# Reading an Interface on a MobB Domain-Containing Protein

The target is a molybdopterin-guanine dinucleotide biosynthesis protein B (MobB) domain-containing protein from Bacteroidota.

Target sequence: MKIPAENKTIQIPHLLLIAGNGRNVGKTTLACKIIARFANKTEVIGLKITPHFHPVNEADVVFKTDNFVIVNERQISSKDSSLMLQAGAKKVFFVMAQREVFYEAVEKLLQLLPDNLIVCESGGLHDWVTPGLFFMVKRTGEDIVKTDLLTHYPIIVNNDGQNFDFNINRLDFCDRQIIIKN

Starting binder, a 66-residue minibinder: QEDLSPEEQYELLYGGEPDDDETDESMIRRFAEHLGASPEEQAELAAMPAYDRFLKMYARALSKAQ

Modelled complex:
């Protein structure tokens, strides 16, 4: 696997990317809150990319190779993707891809997606794309263990089990770009 | 056809949810430790396309859960 130089990544200004410091830090909860924030204002695409496979309904597969599968989630068959639909996402895509082929999966996925606001959960996509905004979720007081994420300068969002320490009302989507207002 | 949640599937296959950083080799090893697979079987799994490998491992896990 060869991680591209930063100036060779795919620029996606309409992408809000969410990674986590570990498991169960609240990535999906934050994603769903952001989706719900925008769902009645613009069409939002939910996206989850994972190196971990699970069975899917073949009718929902929109593209497949030996190394990755892209699914358009239409039924309640995955808890995370179902939550994004329930939060108001217009469409939800679920990508199962080994990390070594993330860029190939992303290139194909971008052919399938419009330039709508995309809220994406992925622990590895940051190596292949430059998002409009990049968040790293961790538990309040937890040491940062995913230190490779820091080289991409994420906004750190702490979760104390009840609240996130980032005010999502500061987010704005304009000119096909996700930004933070002050 | 997909009655189990992803979390339930991971428990069945690996004895818990894998980390986002985990490699295919590590996941095959966890599968082998959790459900039993010879080094020869592990090599066969490693040579398979990723989704086909997953389906084979999942079929084994479902069979042993009876």
């Amino acid at each position: 696997m060869k991680i591209p130089a930063e100036n060779k990544t795919i620029q996606i200004p309409h992408l809000l990317l969410i990674a986590g410091n570990g498991r169960n830090v609240g990535k999906t909860t934050l994603a769903c809150k952001i989706i719900a924030r925008f769902a009645n204002k613009t069409e939002v695409i939910g996206l989850k990319i994972t190196p971990h496979f699970h069975p899917v309904n073949e009718a929902d597969v929109v593209f497949k190779t030996d190394n990755f599968v892209i699914v358009n989630e239409r039924q309640i068959s995955s808890k995370d993707s179902s939550l994004m639909l329930q939060a108001g996402a217009k469409k939800v895509f679920f990508v199962m891809a080994q990390r070594e082929v993330f860029y190939e999966a992303v290139e194909k996925l971008l052919q399938l997606l419009p330039d709508n606001l995309i809220v994406c959960e992925s622990g590895g996509l940051h190596d292949w794309v430059t998002p409009g905004l990049f968040f790293m979720v961790k538990r309040t007081g937890e040491d940062i263990v995913k230190t490779d994420l820091l080289t991409h300068y994420p906004i750190i969002v702490n979760n104390d089990g009840q609240n996130f320490d980032f005010n999502i009302n500061r987010l704005d989507f304009c000119d096909r770009q996700i930004i933070i207002k002050n | 056809q997909e009655d189990l949640s992803p979390e339930e599937q991971y428990e069945l296959l690996y004895g818990g949810e894998p980390d986002d950083d985990e490699t295919d080799e590590s996941m095959i090893r966890r599968f082998a430790e959790h459900l039993g697979a010879s080094p020869e079987e592990q090599a066969e799994l490693a040579a398979m396309p990723a989704y086909d490998r997953f389906l084979k491992m999942y079929a084994r896990a479902l069979s042993k859960a009876q």

Every structure and every outcome below is computed, not measured, so real experiments could show different effects on binding.

## The binder's N-terminal loop, helix 2 and helix 4

What happens if three scattered binder residues change together, as in E2L/H34R/K64L? Glu2 lies in the N-terminal loop, His34 in helix 2 and Lys64 in helix 4. In the starting design, our first baseline, the model cannot settle on a placement for the binder, so none of the three has a contact we can trust. Predicted binding is essentially unchanged, and the baseline stays. The new design has no dependable placement either, so the contacts offer no reason.

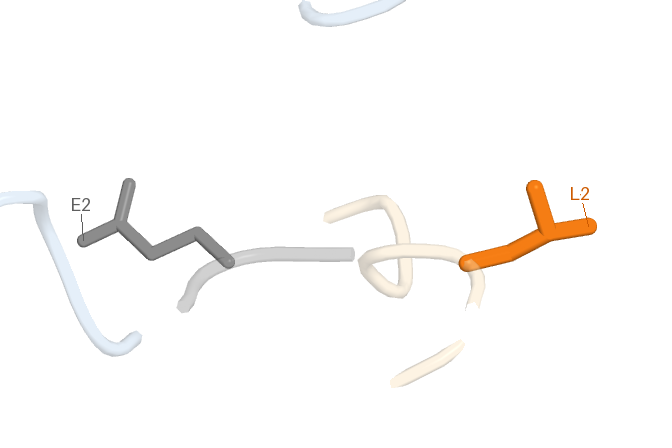
Close-up of E2L, with the old binder laid onto the new pose: the old side chain is gray, the new one orange and target residues blue, though none is close enough to be drawn. In every panel, a dashed line is a polar contact in that particular model; only those that persist from model to model count as bonds in the text.

Now consider charge: what does E17R/F54K do? Glu17 sits in the loop after helix 1, and Phe54 in helix 4; neither has a reliable contact in the baseline. Computed binding goes down, and the baseline is kept. One edit reverses a charge and the other swaps an aromatic ring for a charged chain, but with no trustworthy placement we cannot say which matters.

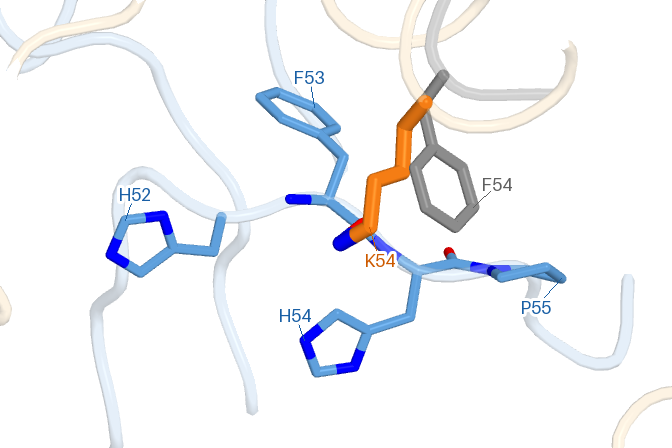
Close-up of F54K, with the target's His52, Phe53, His54 and Pro55 drawn.

Can the binder do without two of its tyrosines and one of its acids? The design Y10H/D20N/Y51L alters helix 1, the loop after it and helix 4. Again, the baseline shows no dependable contacts at these positions. The modelled interface deteriorates, so the edits are dropped. Three changes share that result, and nothing in the contacts separates them.

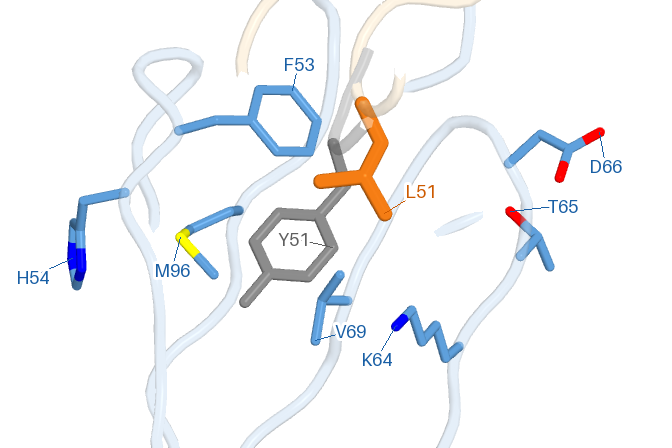
Close-up of Y51L, with the target's Phe53, His54, Lys64, Thr65, Asp66, Val69 and Met96 drawn.

## Helix 1, the N-terminal loop and the start of helix 4

How much can one methylene group matter? E7D, in the binder's helix 1, keeps the negative charge but shortens the side chain. Glu7 has no dependable contact in the baseline. The edit is predicted to be tolerated, with next to no change, and the baseline stands. Remember this edit, because its setting will change.

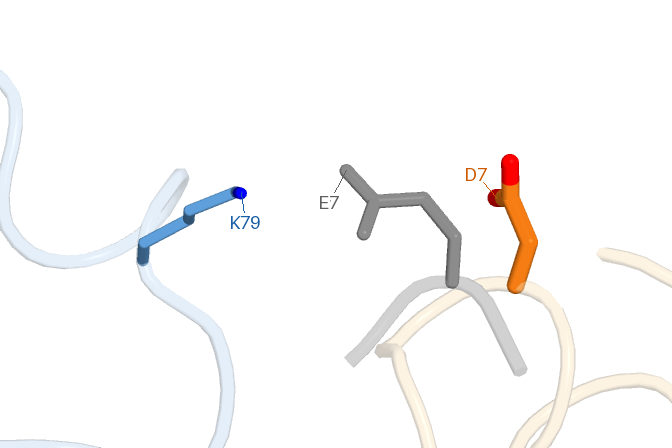
Close-up of E7D, with the target's Lys79 drawn.

What if Glu2, in the N-terminal loop, becomes aromatic instead of aliphatic? E2Y replaces a charged residue that has no reliable contact. Predicted binding is unchanged for practical purposes, and the edit is not carried forward. Leucine did no more here, although it came with two other edits.

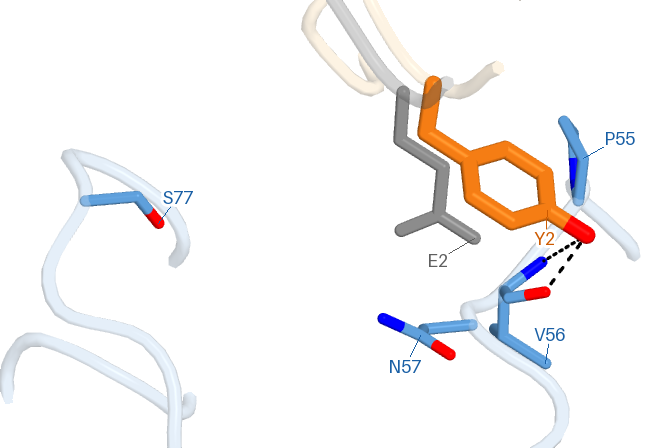
Close-up of E2Y, with the target's Pro55, Val56, Asn57 and Ser77 drawn.

Would you put a proline in a helix? A50P does so in the binder's helix 4, where Ala50 has no trustworthy contact so far. Proline usually fits poorly inside helices, yet computed binding stays about where it was. The baseline remains the starting design, and the contacts do not explain the indifference.

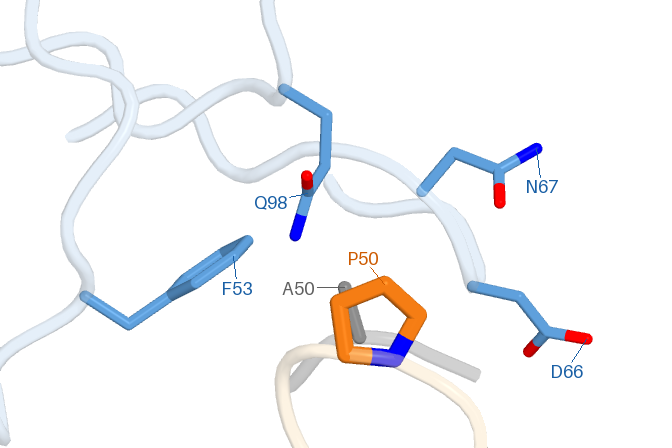
Close-up of A50P, with the target's Phe53, Asp66, Asn67 and Gln98 drawn.

## Helix 2 and its neighbors

What does a positive charge do in place of a greasy side chain? M27K tests this in the binder's helix 2, where Met27 has no dependable contact. The edit is predicted to be highly advantageous: computed binding goes up by a large margin, and M27K joins the baseline. The model now places the binder with confidence, and Lys27 hydrogen-bonds to the target's His52 and to the backbone of its Pro51. A likely reason is polarity, since methionine's side chain is poorly suited to hydrogen bonding and lysine's is well suited.

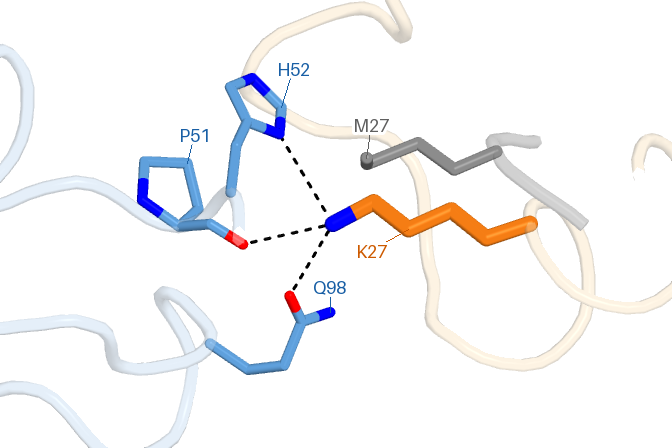
Close-up of M27K, with the target's Pro51, His52 and Gln98 drawn.

With contacts to read at last, what should we expect of Q9E/F54R? Gln9, in helix 1, hydrogen-bonds to the target's His54, while Phe54, in helix 4, lies against the target's Phe53, His54 and Pro55. Predicted binding is sharply reduced, and the baseline holds. The confident placement is lost, and both contact sets go with it. Arginine cannot replace phenylalanine's nonpolar aromatic surface, which may contribute, but Q9E shares the result.

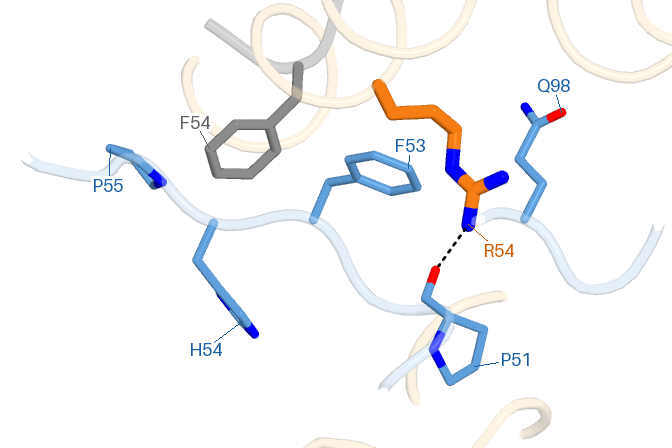
Close-up of F54R, with the target's Pro51, Phe53, His54, Pro55 and Gln98 drawn.

What if two acids and a loop glutamate are neutralized together, in E2L/D19N/D24T? Glu2 has no lasting contact with the target, Asp19 only grazes its His52, and Asp24, in helix 2, hydrogen-bonds to and rests on its Gln98. The modelled interface improves, and all three edits are carried forward. Leu2 still touches nothing consistently and Asn19 merely grazes His52, but Thr24 hydrogen-bonds to the target's Glu100 through both backbone and side chain. Removing a negative charge near Glu100 may help, though the three edits are never separated. Elsewhere, the binder's Asp21 gains a salt bridge with the target's Arg99, while Glu17 loses one with Arg23.

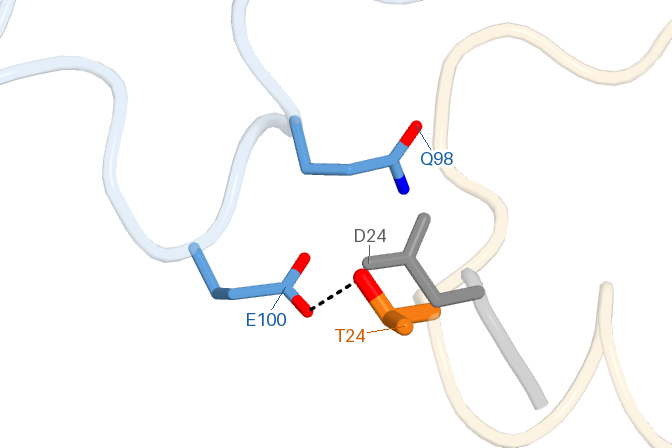
Close-up of D24T, with the target's Gln98 and Glu100 drawn.

## Helix 1 and helix 4 against the target's loops

Does E7D behave the same now that the binder has a confident placement? In the current baseline, Glu7 makes only light contact with the target's Arg23 and Asn24. This time the edit is predicted to be severely damaging, and it is rejected. The placement is lost. Aspartate keeps the charge but has a shorter reach, which may weaken the approach to Arg23; even so, such light contacts do not fully account for so large a drop.

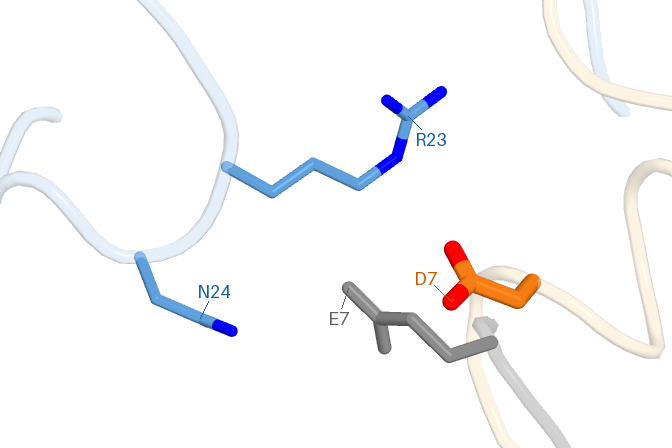
Close-up of E7D, laid onto the earlier design's pose, with the target's Arg23 and Asn24 drawn.

What becomes of the interface if K27S/A50K/Y51E alters three contact residues at once? Lys27 hydrogen-bonds to the target's His52, Gln98 and the backbone of Pro51. Ala50 sits against the target's Phe53 and Asn67 and shares a backbone hydrogen bond with Asp66. Tyr51 covers the target's Phe53, Val56, Val69 and Met96 and hydrogen-bonds to the backbone of Val56. Computed binding goes down steeply, the baseline survives, and no confident placement remains. A charged glutamate is a poor match for the nonpolar patch under Tyr51, but the loss belongs to all three edits jointly.

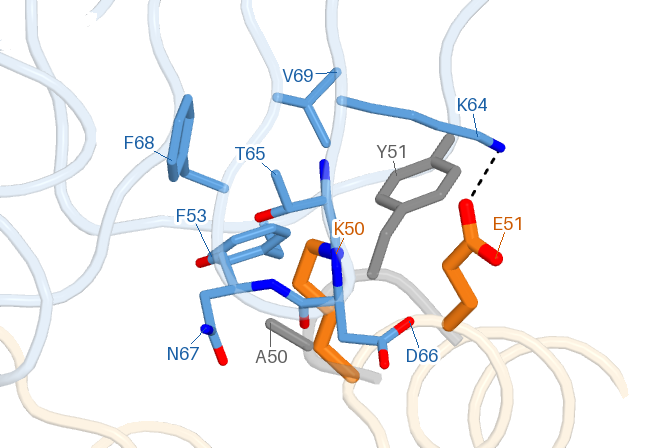
Close-up of A50K and Y51E, with the target's Phe53, Lys64, Thr65, Asp66, Asn67, Phe68 and Val69 drawn.

## The loop between helices 1 and 2

Can this loop trade its acids for something else? In P18R/D20S/D21K, Pro18 starts out resting on the target's Arg23, Asp20 forms a salt bridge with Arg23 and a hydrogen bond to His52, and Asp21 forms a salt bridge with Arg99. The modelled interface deteriorates badly, the placement disappears, and the baseline stays. The likely reason is charge: two acids facing arginines are gone, and two positive residues have arrived. The edits' separate shares are unknown.

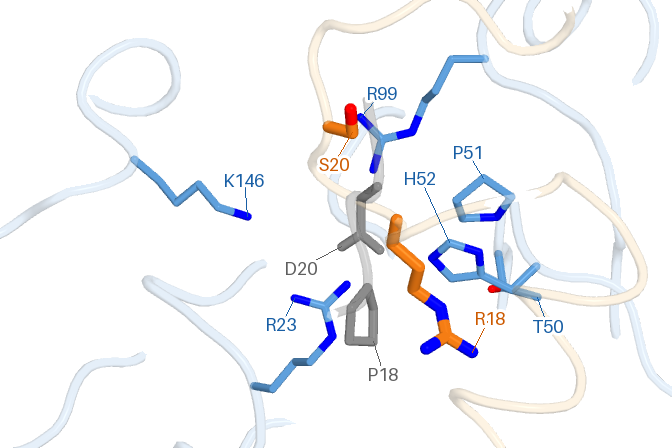
Close-up of P18R and D20S, laid onto the earlier design's pose, with the target's Arg23, Thr50, Pro51, His52, Arg99 and Lys146 drawn.

And a far gentler change, T23S? Thr23, at the end of the same loop, makes only slight contact with the target's Gln98 and Glu100. Serine keeps the hydroxyl and loses a methyl group. Predicted binding is nonetheless reduced by a wide margin, the placement is lost, and the baseline is retained. Contacts this slight do not explain the size of the effect.

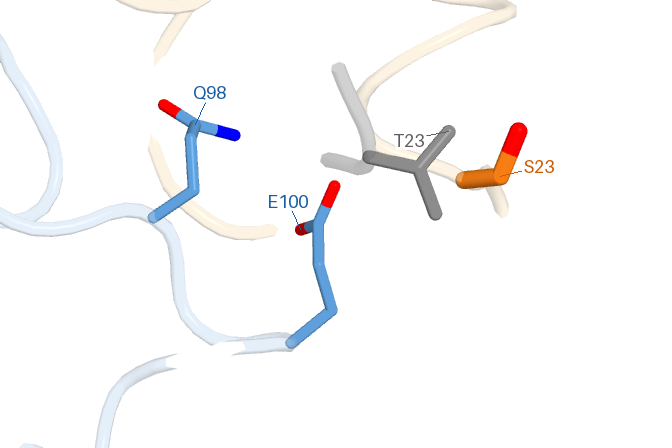
Close-up of T23S, laid onto the earlier design's pose, with the target's Gln98 and Glu100 drawn.

## Position 6 and its surroundings

What might two new acids do in P6E/Q42E? Pro6, in helix 1, and Gln42, in helix 3, both lack lasting contact with the target. Predicted binding is improved, and both edits enter the baseline. Glu6 now reaches the target's Arg23 with a salt bridge, hydrogen-bonds to Thr50 and His54, and lies against Arg23, His52 and His54. Glu42 still touches nothing consistently. Opposite charges suggest why position 6 gains contacts, although no design tests the two edits apart.

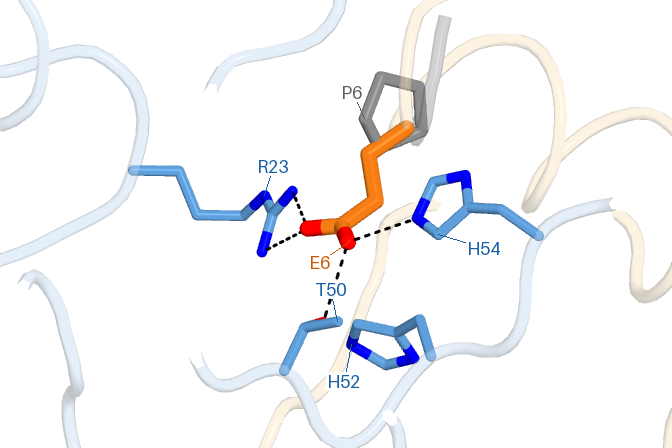
Close-up of P6E, with the target's Arg23, Thr50, His52 and His54 drawn.

Is it glutamate's charge that counts at position 6, or just its size and shape? E6Q/F54L removes the charge and also replaces the ring of Phe54, which rests on the target's Phe53, His54 and Pro55. Computed binding falls heavily, and the baseline is unchanged. Gln6 keeps only His52, and Leu54 keeps Phe53 and His54 but loses Pro55. Tyr51 gains a hydrogen bond to the target's Glu58, and Asp52 a salt bridge with Lys64, yet Asp21 loses its salt bridge with Arg99. An uncharged glutamine cannot form Glu6's salt bridge, a plausible part of the drop, but F54L may contribute as well.

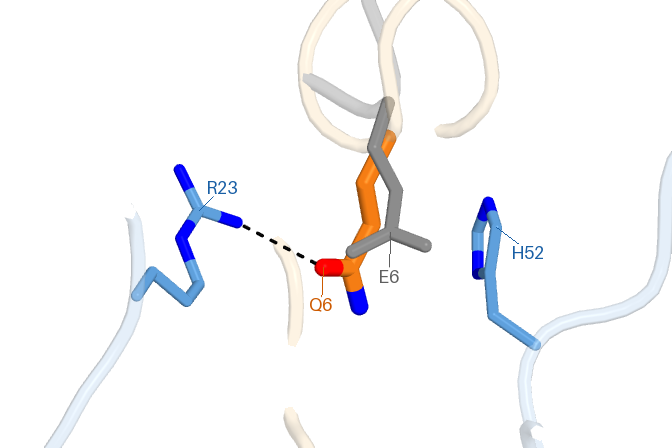
Close-up of E6Q, with the old binder laid onto the new pose and the target's Arg23 and His52 drawn.

The best design overall is therefore the one carrying M27K, E2L/D19N/D24T and P6E/Q42E, predicted to be far better than the start.

Final binder sequence: QLDLSEEEQYELLYGGEPNDDETTESKIRRFAEHLGASPEEEAELAAMPAYDRFLKMYARALSKAQ

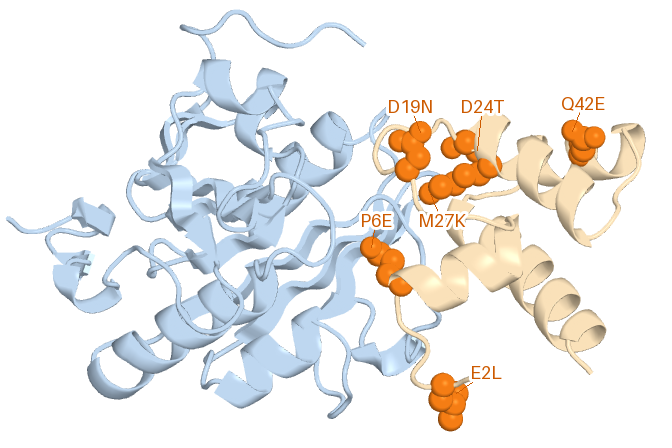
The whole final complex, with the target in pale blue, the binder in pale orange and the side chains that differ from the start as orange spheres.

## What this target wants from a binder

The predictions favor a binder that answers two kinds of surface. Near the target's Arg23 and Arg99, they favor acids: Glu6, Glu7, Asp20 and Asp21 all form salt bridges there in the final model. Glu7 has the clearest support, because shortening it alone is costly once the binder is placed. The evidence for the other three comes from combined edits. Positive side chains in this loop are best avoided.

Around the target's Phe53, Pro55, Val56, Val69 and Met96, the predictions favor aromatic residues at binder positions 51 and 54. Lysine, arginine and leucine at 54, and leucine and glutamate at 51, all appear in losing designs, though always with companions. Ala50 fits closely beside them, and lysine there belongs to a losing set; proline made no difference, but was tried only before a confident placement existed.

Between these surfaces, position 27 wants a side chain that can hydrogen-bond to the target's Pro51 backbone and His52. Lysine's benefit over methionine is isolated, while serine was tried only in company. Threonine is favored at 23, for reasons the contacts leave open, and it suits position 24 beside Glu100, with its credit shared. Position 2 touches nothing consistently, so it is a poor place to look for gains.